The target is the Myb-like domain-containing protein from Bradyrhizobium.

Target sequence: MSANRFKSWTETEERLLVALHESGMDHRLIAIQMRRTEAGIDNRLAVITKRAKRAESVSPASLDSPSPAVRG

Starting nanobody, numbered sequentially along its chain: QVQLVESGGGLVQAGGSLRLSCAASGSISSIYVMGWYRQAPGKQRDFLAVIFLGGSTQYADSVKGRFTISRDNAKNTAYLQMNSLKVEDTAVYYCAAILLEDLGKVYWGQGTQVTVSS

Predicted structure:
Amino acid sequence: MSANRFKSWTETEERLLVALHESGMDHRLIAIQMRRTEAGIDNRLAVITKRAKRAESVSPASLDSPSPAVRG
Amino acid sequence: QVQLVESGGGLVQAGGSLRLSCAASGSISSIYVMGWYRQAPGKQRDFLAVIFLGGSTQYADSVKGRFTISRDNAKNTAYLQMNSLKVEDTAVYYCAAILLEDLGKVYWGQGTQVTVSS
Repeated sequence: MSANRFKSWTETEERLLVALHESGMDHRLIAIQMRRTEAGIDNRLAVITKRAKRAESVSPASLDSPSPAVRG
Repeated sequence: QVQLVESGGGLVQAGGSLRLSCAASGSISSIYVMGWYRQAPGKQRDFLAVIFLGGSTQYADSVKGRFTISRDNAKNTAYLQMNSLKVEDTAVYYCAAILLEDLGKVYWGQGTQVTVSS
């Protein structure tokens, strides 16, 4: 089992994941590097993509909310 | 502020060897990972190899045993030694880097052409 399988994802980890994915590195190798499962990599990328699509379609007028205080 | 410059590409006969270099310059505190990729005409960009700050490496299965990545941290330079080259290795080879100060940004070089003739 991967050591990070049940740990939540930090913002820093998500940025690295996206960078490695966008570069074209195989998801199996990303999973090994980040000590996650390949399914965990795939699922997290899907969450990030869906979150980005939702944010793109929502008005920017609500951007003044503090990010740590806002439930995601 | 960071530039990557590849060198060492060229024309080589099948079975031959080439060594590519990727020098990073600019305001750099630490390079977390350096990697090599390639893109042949009409194909998607392929991952080849990465080397991390601690020295660990990962290779695509297609090049394992033939290609070796290394880095010189004092020079902010990565190298790709390519042995037993085949015609299907013909591509533009790109260097990439991720800096420790911003793990979300990938820097890319301009690419260097490698052409393997039979």

All structures and effects on binding described here are computed rather than measured, and may be mistaken.

## Step 1: Tyr59Val

The first replacement puts valine at Tyr59 in the nanobody's CDR2, a residue that only grazes target Leu29. The variant ranks lower than the starting design, which remains the incumbent. It has no reliably predicted pose, and so faint a contact hardly explains the loss. A short, branched side chain may support the surrounding nanobody structure less well than a ring does.

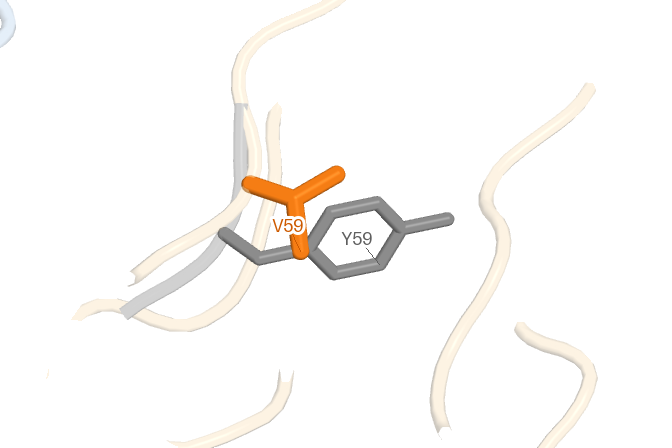
Tyr59Val, with the old side chain in gray and the new one in orange; target residues, blue in the close-ups, are too distant to appear here. The close-ups each come from a single predicted structure, whose polar contacts are dashed; the description keeps to bonds found in a majority of the models.

## Step 2: Phe52Tyr

Phe52 in CDR2 rests against target Gln33, and tyrosine adds a hydroxyl to the tip of its ring. The predicted effect is strongly negative. The variant cannot be placed on the target with confidence, perhaps because the site offers neither room nor a hydrogen-bonding partner for the added polar group.

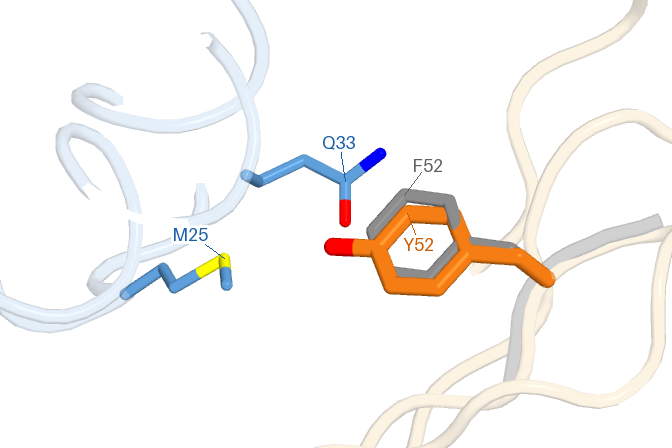
Phe52Tyr laid onto the earlier design's pose, with target Met25 and Gln33.

## Step 3: Ile98Leu

Ile98 in CDR3, in light contact with target Leu16, Ala19 and Leu20, is exchanged for its isomer leucine. This design ranks far worse than the incumbent and yields no dependable pose. Since size and hydrophobicity are essentially unchanged, shape is the likely cause: isoleucine branches next to the backbone, leucine one carbon farther out.

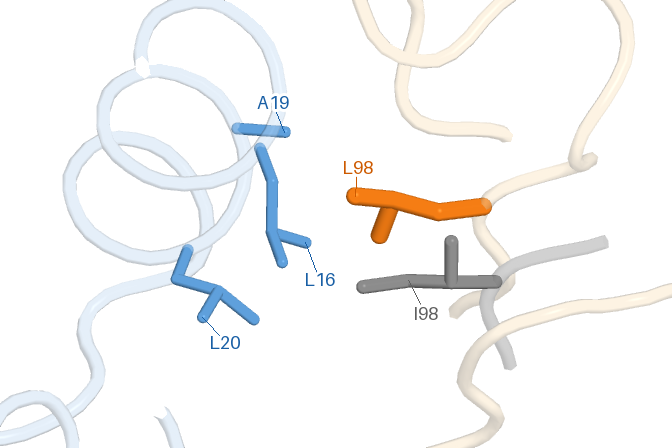
Ile98Leu beside target Leu16, Ala19 and Leu20.

## Step 4: Tyr32Asn

In CDR1, Tyr32 lies against target Leu16. Replacing it with the small, neutral asparagine is expected to reduce affinity. The resulting complex is too uncertain for contacts to be assigned, but asparagine plausibly gives up the ring's packing while offering nothing in exchange.

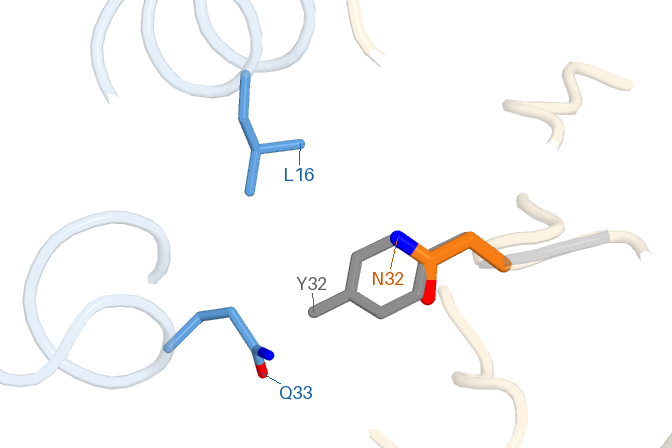
Tyr32Asn superimposed on the earlier design's pose, with target Leu16 and Gln33.

## Step 5: Tyr32Arg

The same tyrosine, with its contact to target Leu16, now becomes a long, positively charged arginine. The variant ranks worse than the incumbent, again without a trustworthy pose. One possible reason is that a positive charge is unwelcome near a target helix that already carries Arg15.

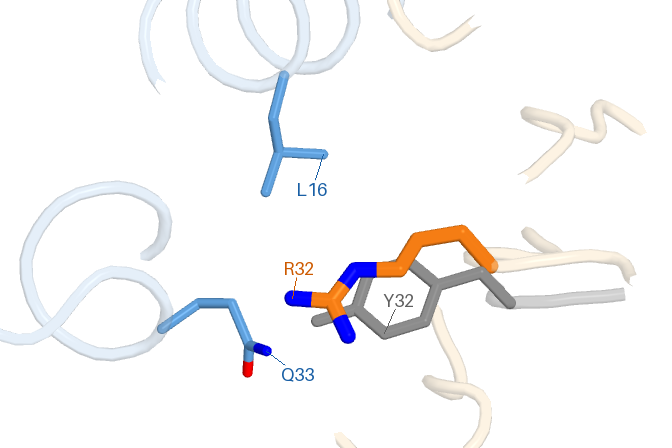
Tyr32Arg with target Leu16 and Gln33.

## Step 6: Val106Tyr

Val106 in CDR3 sits against target Ala19 and is replaced by the much larger tyrosine. The predicted effect is negative, and no well-defined complex emerges. Alanine lets a partner approach its helix closely, so an aromatic ring here may hold the two surfaces apart.

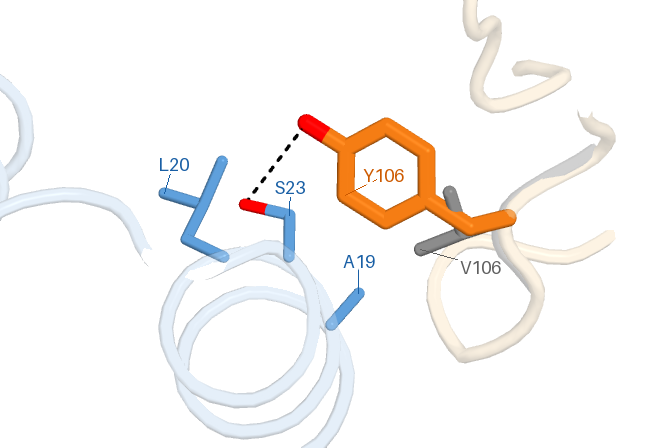
Val106Tyr near target Ala19, Leu20 and Ser23.

## Step 7: Leu103His

Histidine takes the place of Leu103, a CDR3 residue that leans on target Leu16. The design ranks lower, leaving the starting sequence as the incumbent. Its placement is uncertain, though a flat, polar imidazole is probably a poorer partner for the target's leucine than another aliphatic side chain.

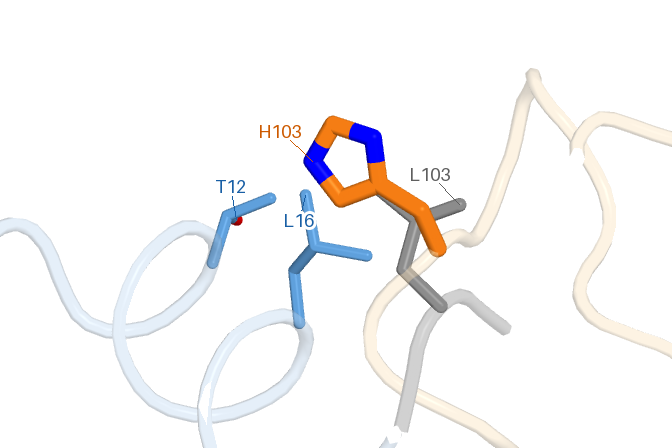
Leu103His with target Thr12 and Leu16.

## Step 8: Gly104Pro

Gly104 in CDR3, which only brushes target Arg15 and Ala19, becomes proline. The variant ranks far higher and is carried forward as the incumbent.

Pro104 packs against target Arg15 and Val18, and its neighbours gain contacts too. Leu103 now lies against target Arg15 and hydrogen-bonds to it through the binder's backbone, while Val106 reaches target Ser23. Glycine allows the backbone the most freedom and proline the least, so the replacement probably both adds nonpolar surface and holds the loop in a shape that suits the helix.

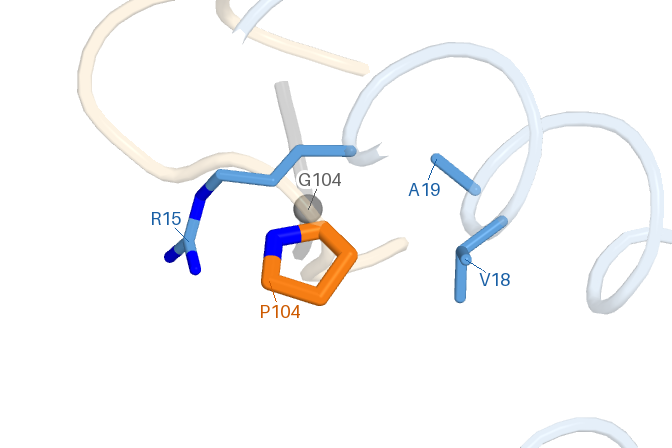
Gly104Pro with target Arg15, Val18 and Ala19, the old binder laid onto the new pose.

## Step 9: Val106Leu

Val106, now touching target Ala19 and Ser23, is lengthened to leucine. Relative to the Pro104 incumbent, this is expected to reduce affinity. Leu106 keeps the contact with Ser23 but trades Ala19 for target Glu22, and framework Tyr37 loses its packing against target Gly24. As with tyrosine, the larger side chain seems not to fit where valine does.

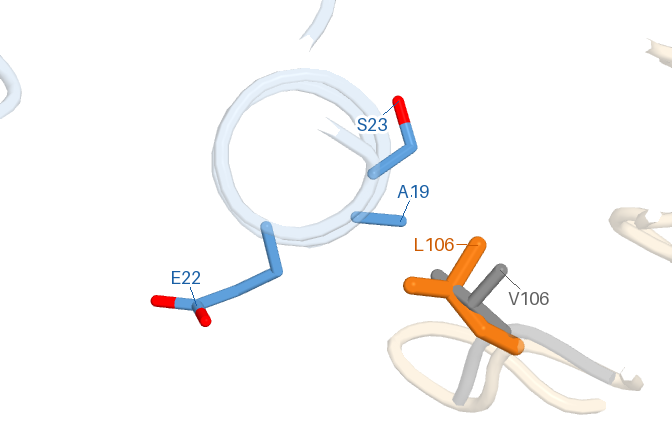
Val106Leu beside target Ala19, Glu22 and Ser23.

## Step 10: Tyr59Arg

Arginine is introduced at Tyr59, still in marginal contact with target Leu29. The ranking is essentially unchanged, and the incumbent is kept. Arg59 touches Leu29 just as lightly. The position evidently does not require a ring, so the earlier loss with valine may reflect its short, branched shape or the different background.

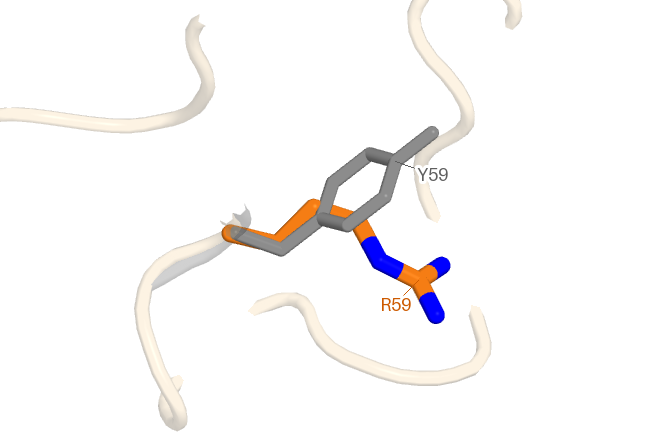
Tyr59Arg, with no target residue near enough to be drawn.

## Step 11: Asp102Asn

Asp102 in CDR3 forms a salt bridge with target Arg15 in the starting design but has no persistent target contact in the incumbent. Its replacement by asparagine, similar in shape but neutral, ranks far worse. No reliable pose is obtained, and the incumbent's contacts do not account for the loss. The charge may attract Arg15 from a distance or help to organize the loop.

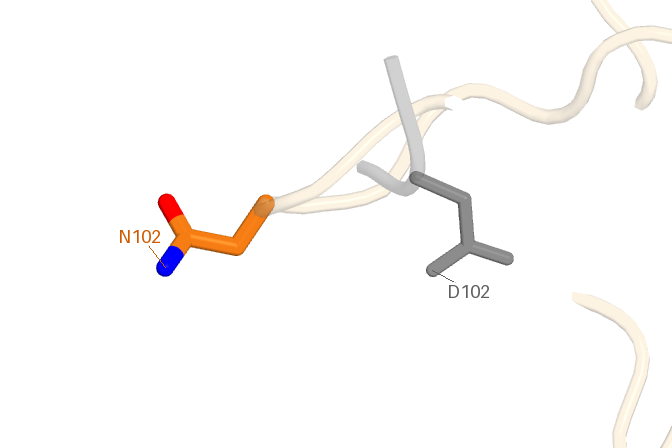
Asp102Asn laid onto the earlier design's pose, with no target residue close enough to show.

## Step 12: Leu103Phe

Leu103, which packs against target Arg15 and Leu16 and makes a backbone hydrogen bond to Arg15, is changed to phenylalanine. The predicted effect is large and negative, and the binding geometry becomes uncertain. Hydrophobicity alone appears insufficient here, as a rigid ring may not fit the space that leucine fills.

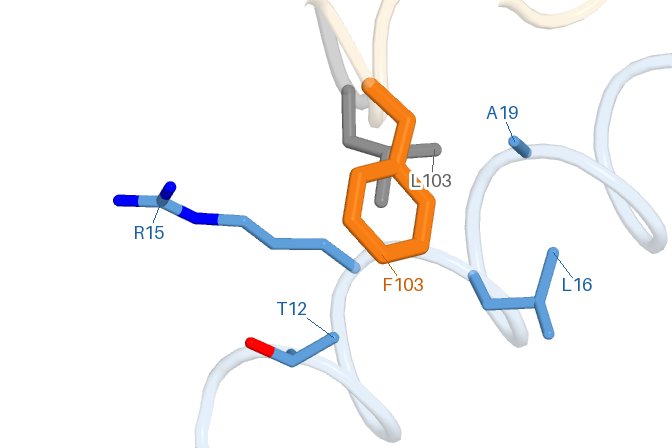
Leu103Phe among target Thr12, Arg15, Leu16 and Ala19.

## Step 13: Leu103Tyr

Tyrosine now replaces the same leucine at its contact with target Arg15 and Leu16. The variant ranks far lower than the incumbent and cannot be positioned reliably. Taken with histidine and phenylalanine, this suggests that aromatic rings suit the site poorly whether or not they carry a polar group.

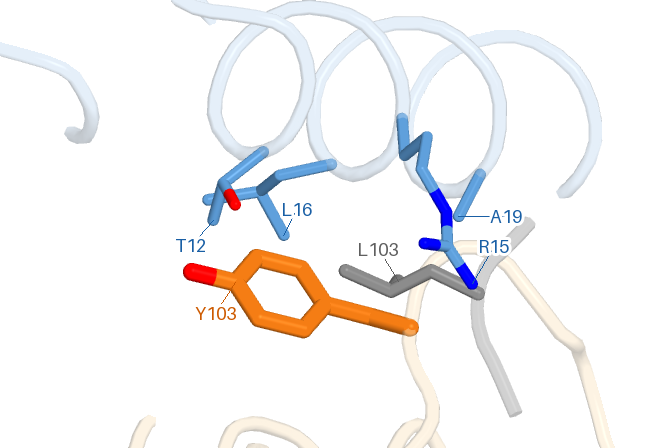
Leu103Tyr with target Thr12, Arg15, Leu16 and Ala19.

## Step 14: Ser30Ile

Ser30 in CDR1 has no consistent contact with the target and is exchanged for the hydrophobic isoleucine. The design ranks worse. Ile30 makes no steady contact either, so the interface offers no direct explanation, although an effect on the conformation of CDR1 is conceivable.

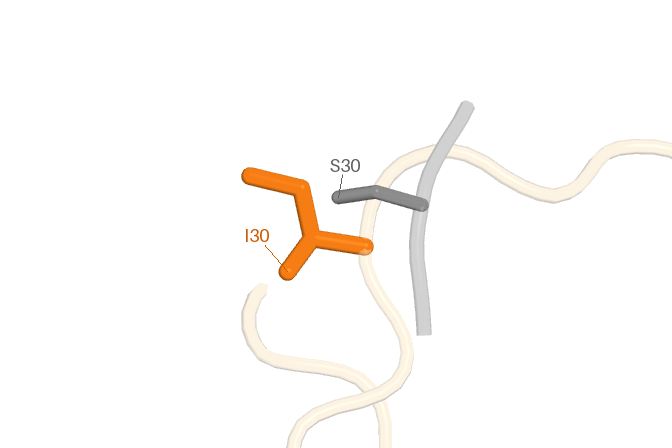
Ser30Ile, with no target residue within drawing distance.

## Step 15: Tyr32Glu

Tyr32, still resting on target Leu16, becomes a negatively charged glutamate. The replacement is expected to enhance affinity, and this design, carrying both Glu32 and Pro104, becomes the incumbent.

Glu32 itself has no stable target contact. The gains lie elsewhere: binder Val33 and Phe52 now pack against target Leu20, and binder Gln58 hydrogen-bonds to target Gln33. Removing the ring may let the nanobody settle differently, but that alone is an unlikely explanation, since asparagine and arginine also remove it and rank lower. The negative charge may complement the target's basic residues. That inference is tentative, because the other two replacements are made without Pro104.

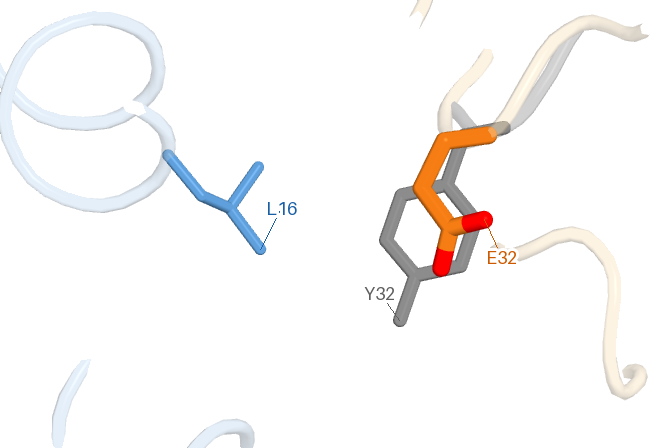
Tyr32Glu with target Leu16.

## Step 16: Ser56Leu

In the incumbent, Ser56 of CDR2 hydrogen-bonds to target Gln33. With leucine in its place, the design ranks far lower. Leu56 only skims Gln33, binder Gln58 loses its hydrogen bond to that residue and its packing against target Met25, and binder Val33 parts from target Leu20. A new hydrogen bond from framework Tyr37 to the backbone of target Ser23 does not compensate. A bulky nonpolar group seems to disrupt the whole polar arrangement around Gln33.

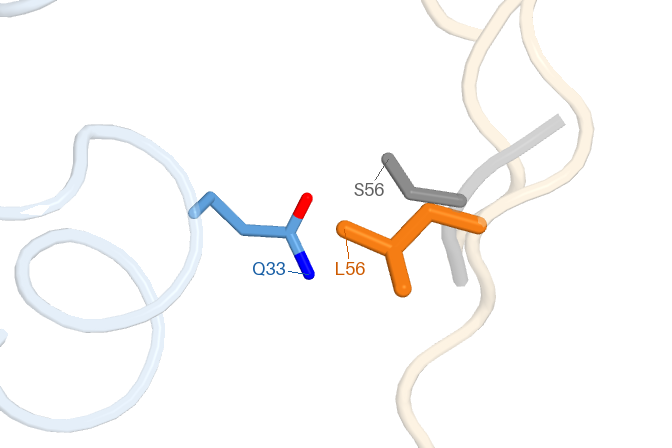
Ser56Leu beside target Gln33.

## Step 17: Leu103Phe with Glu32

Phenylalanine is again substituted for Leu103, which still engages target Arg15 and Leu16, this time in the presence of Glu32. It is expected to reduce affinity sharply. Here a pose is available, in which Phe103 touches target Thr12, Arg15 and Leu16 but lacks the backbone hydrogen bond to Arg15. The ring may displace the loop, reaching more of the target at the cost of a specific polar interaction.

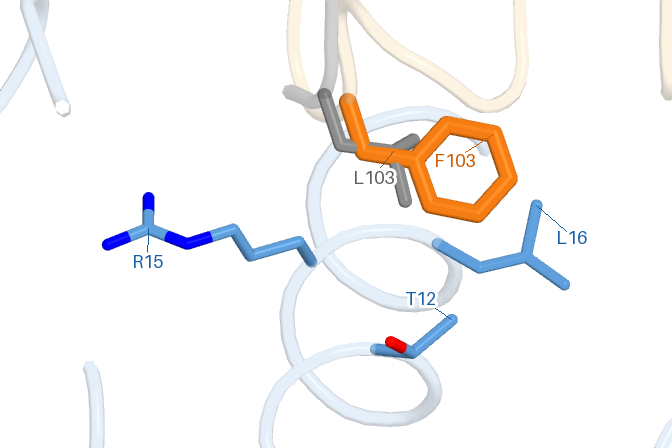
Leu103Phe with target Thr12, Arg15 and Leu16, the old binder superimposed on the new pose.

## Step 18: Leu103Gln

Glutamine, flexible and polar, replaces Leu103 against target Arg15 and Leu16. The predicted effect is strongly negative, with no convincing placement on the target. Avoiding a ring is therefore not enough, and the site probably depends on both the shape and the nonpolar character of leucine.

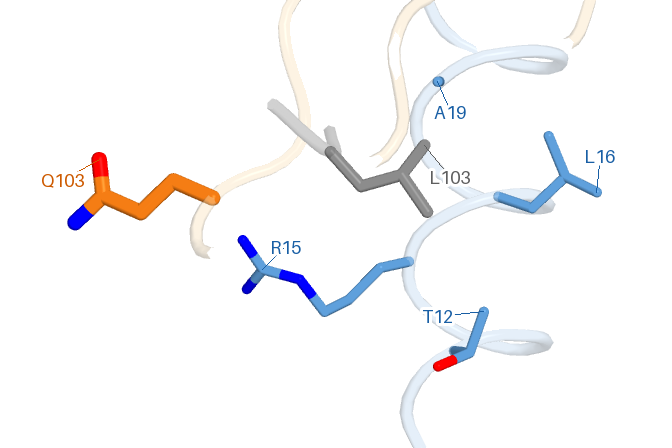
Leu103Gln laid onto the earlier design's pose, with target Thr12, Arg15, Leu16 and Ala19.

## Step 19: Tyr59Phe

Phenylalanine removes the hydroxyl from Tyr59, which remains at the edge of contact with target Leu29. The variant ranks about level with the incumbent and is not adopted. Phe59 makes the same glancing contact, suggesting that the hydroxyl contributes little.

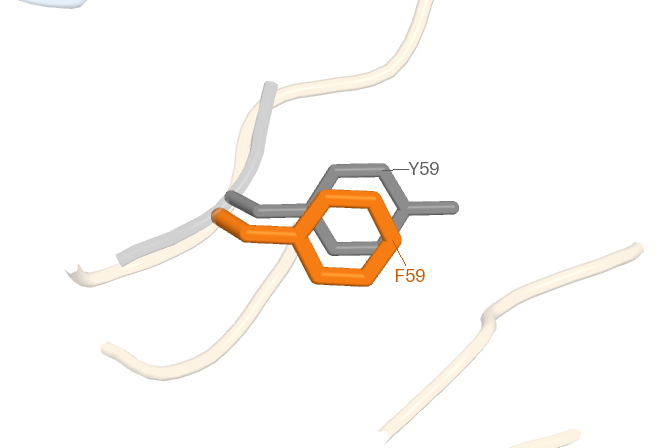
Tyr59Phe, with no target residue close enough to appear.

## The resulting design and the target's preferences

The best design overall is that of step 15, which combines Tyr32Glu with Gly104Pro. It ranks far better than the starting nanobody, and its interface is predicted with confidence.

Final sequence: QVQLVESGGGLVQAGGSLRLSCAASGSISSIEVMGWYRQAPGKQRDFLAVIFLGGSTQYADSVKGRFTISRDNAKNTAYLQMNSLKVEDTAVYYCAAILLEDLPKVYWGQGTQVTVSS

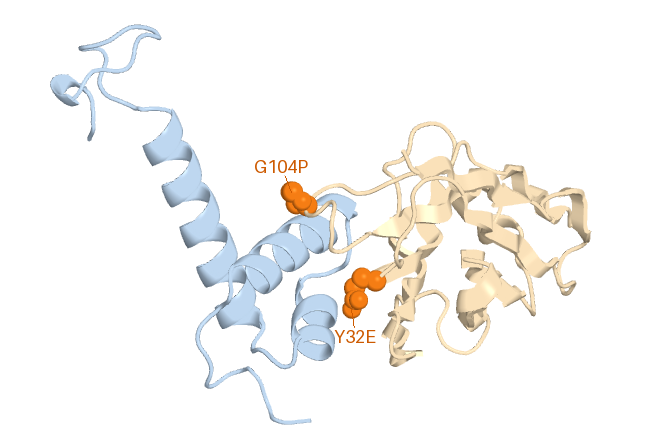
The whole final complex, with the target in pale blue, the binder in pale orange and the altered side chains, Glu32 and Pro104, as orange spheres.

Along the target helix from Arg15 to Ser23, the predictions favor a closely fitted, aliphatic CDR3. Binder Ile98 covers Ala19 and Leu20, Leu103 meets Arg15 and Leu16 while its backbone bonds to Arg15, Pro104 lies against Arg15, Val18 and Ala19, and the compact Val106 spans Ala19 and Ser23. Binder Val33 adds to the packing at Leu20, and framework Tyr37 and Trp108 flank Ser23, the tyrosine with a hydrogen bond.

From target Met25 to Gln33, the modelled interface is more mixed. Binder Phe47 and Val50 provide nonpolar surface for Met25, Phe47 also meets Leu29, and Asp61 forms a salt bridge with Arg28, although no step tests these positions. Around target Gln33, the favored arrangement is a phenylalanine at binder position 52, which also reaches Leu20, together with hydrogen bonds from the small Ser56 and from Gln58. Acidic side chains are favored at binder positions 32 and 102, even without steady contacts, while position 59 accepts tyrosine, phenylalanine or arginine.

Within the binder, the predictions argue against aromatic or polar residues at 103, larger residues at 106, a hydroxyl on Phe52, leucine at 56 or 98, and removal of the charge at 102. Valine at 59, isoleucine at 30 and asparagine or arginine at 32 are also disfavored. Overall, they favor exact side-chain shape and a restrained CDR3 over added bulk.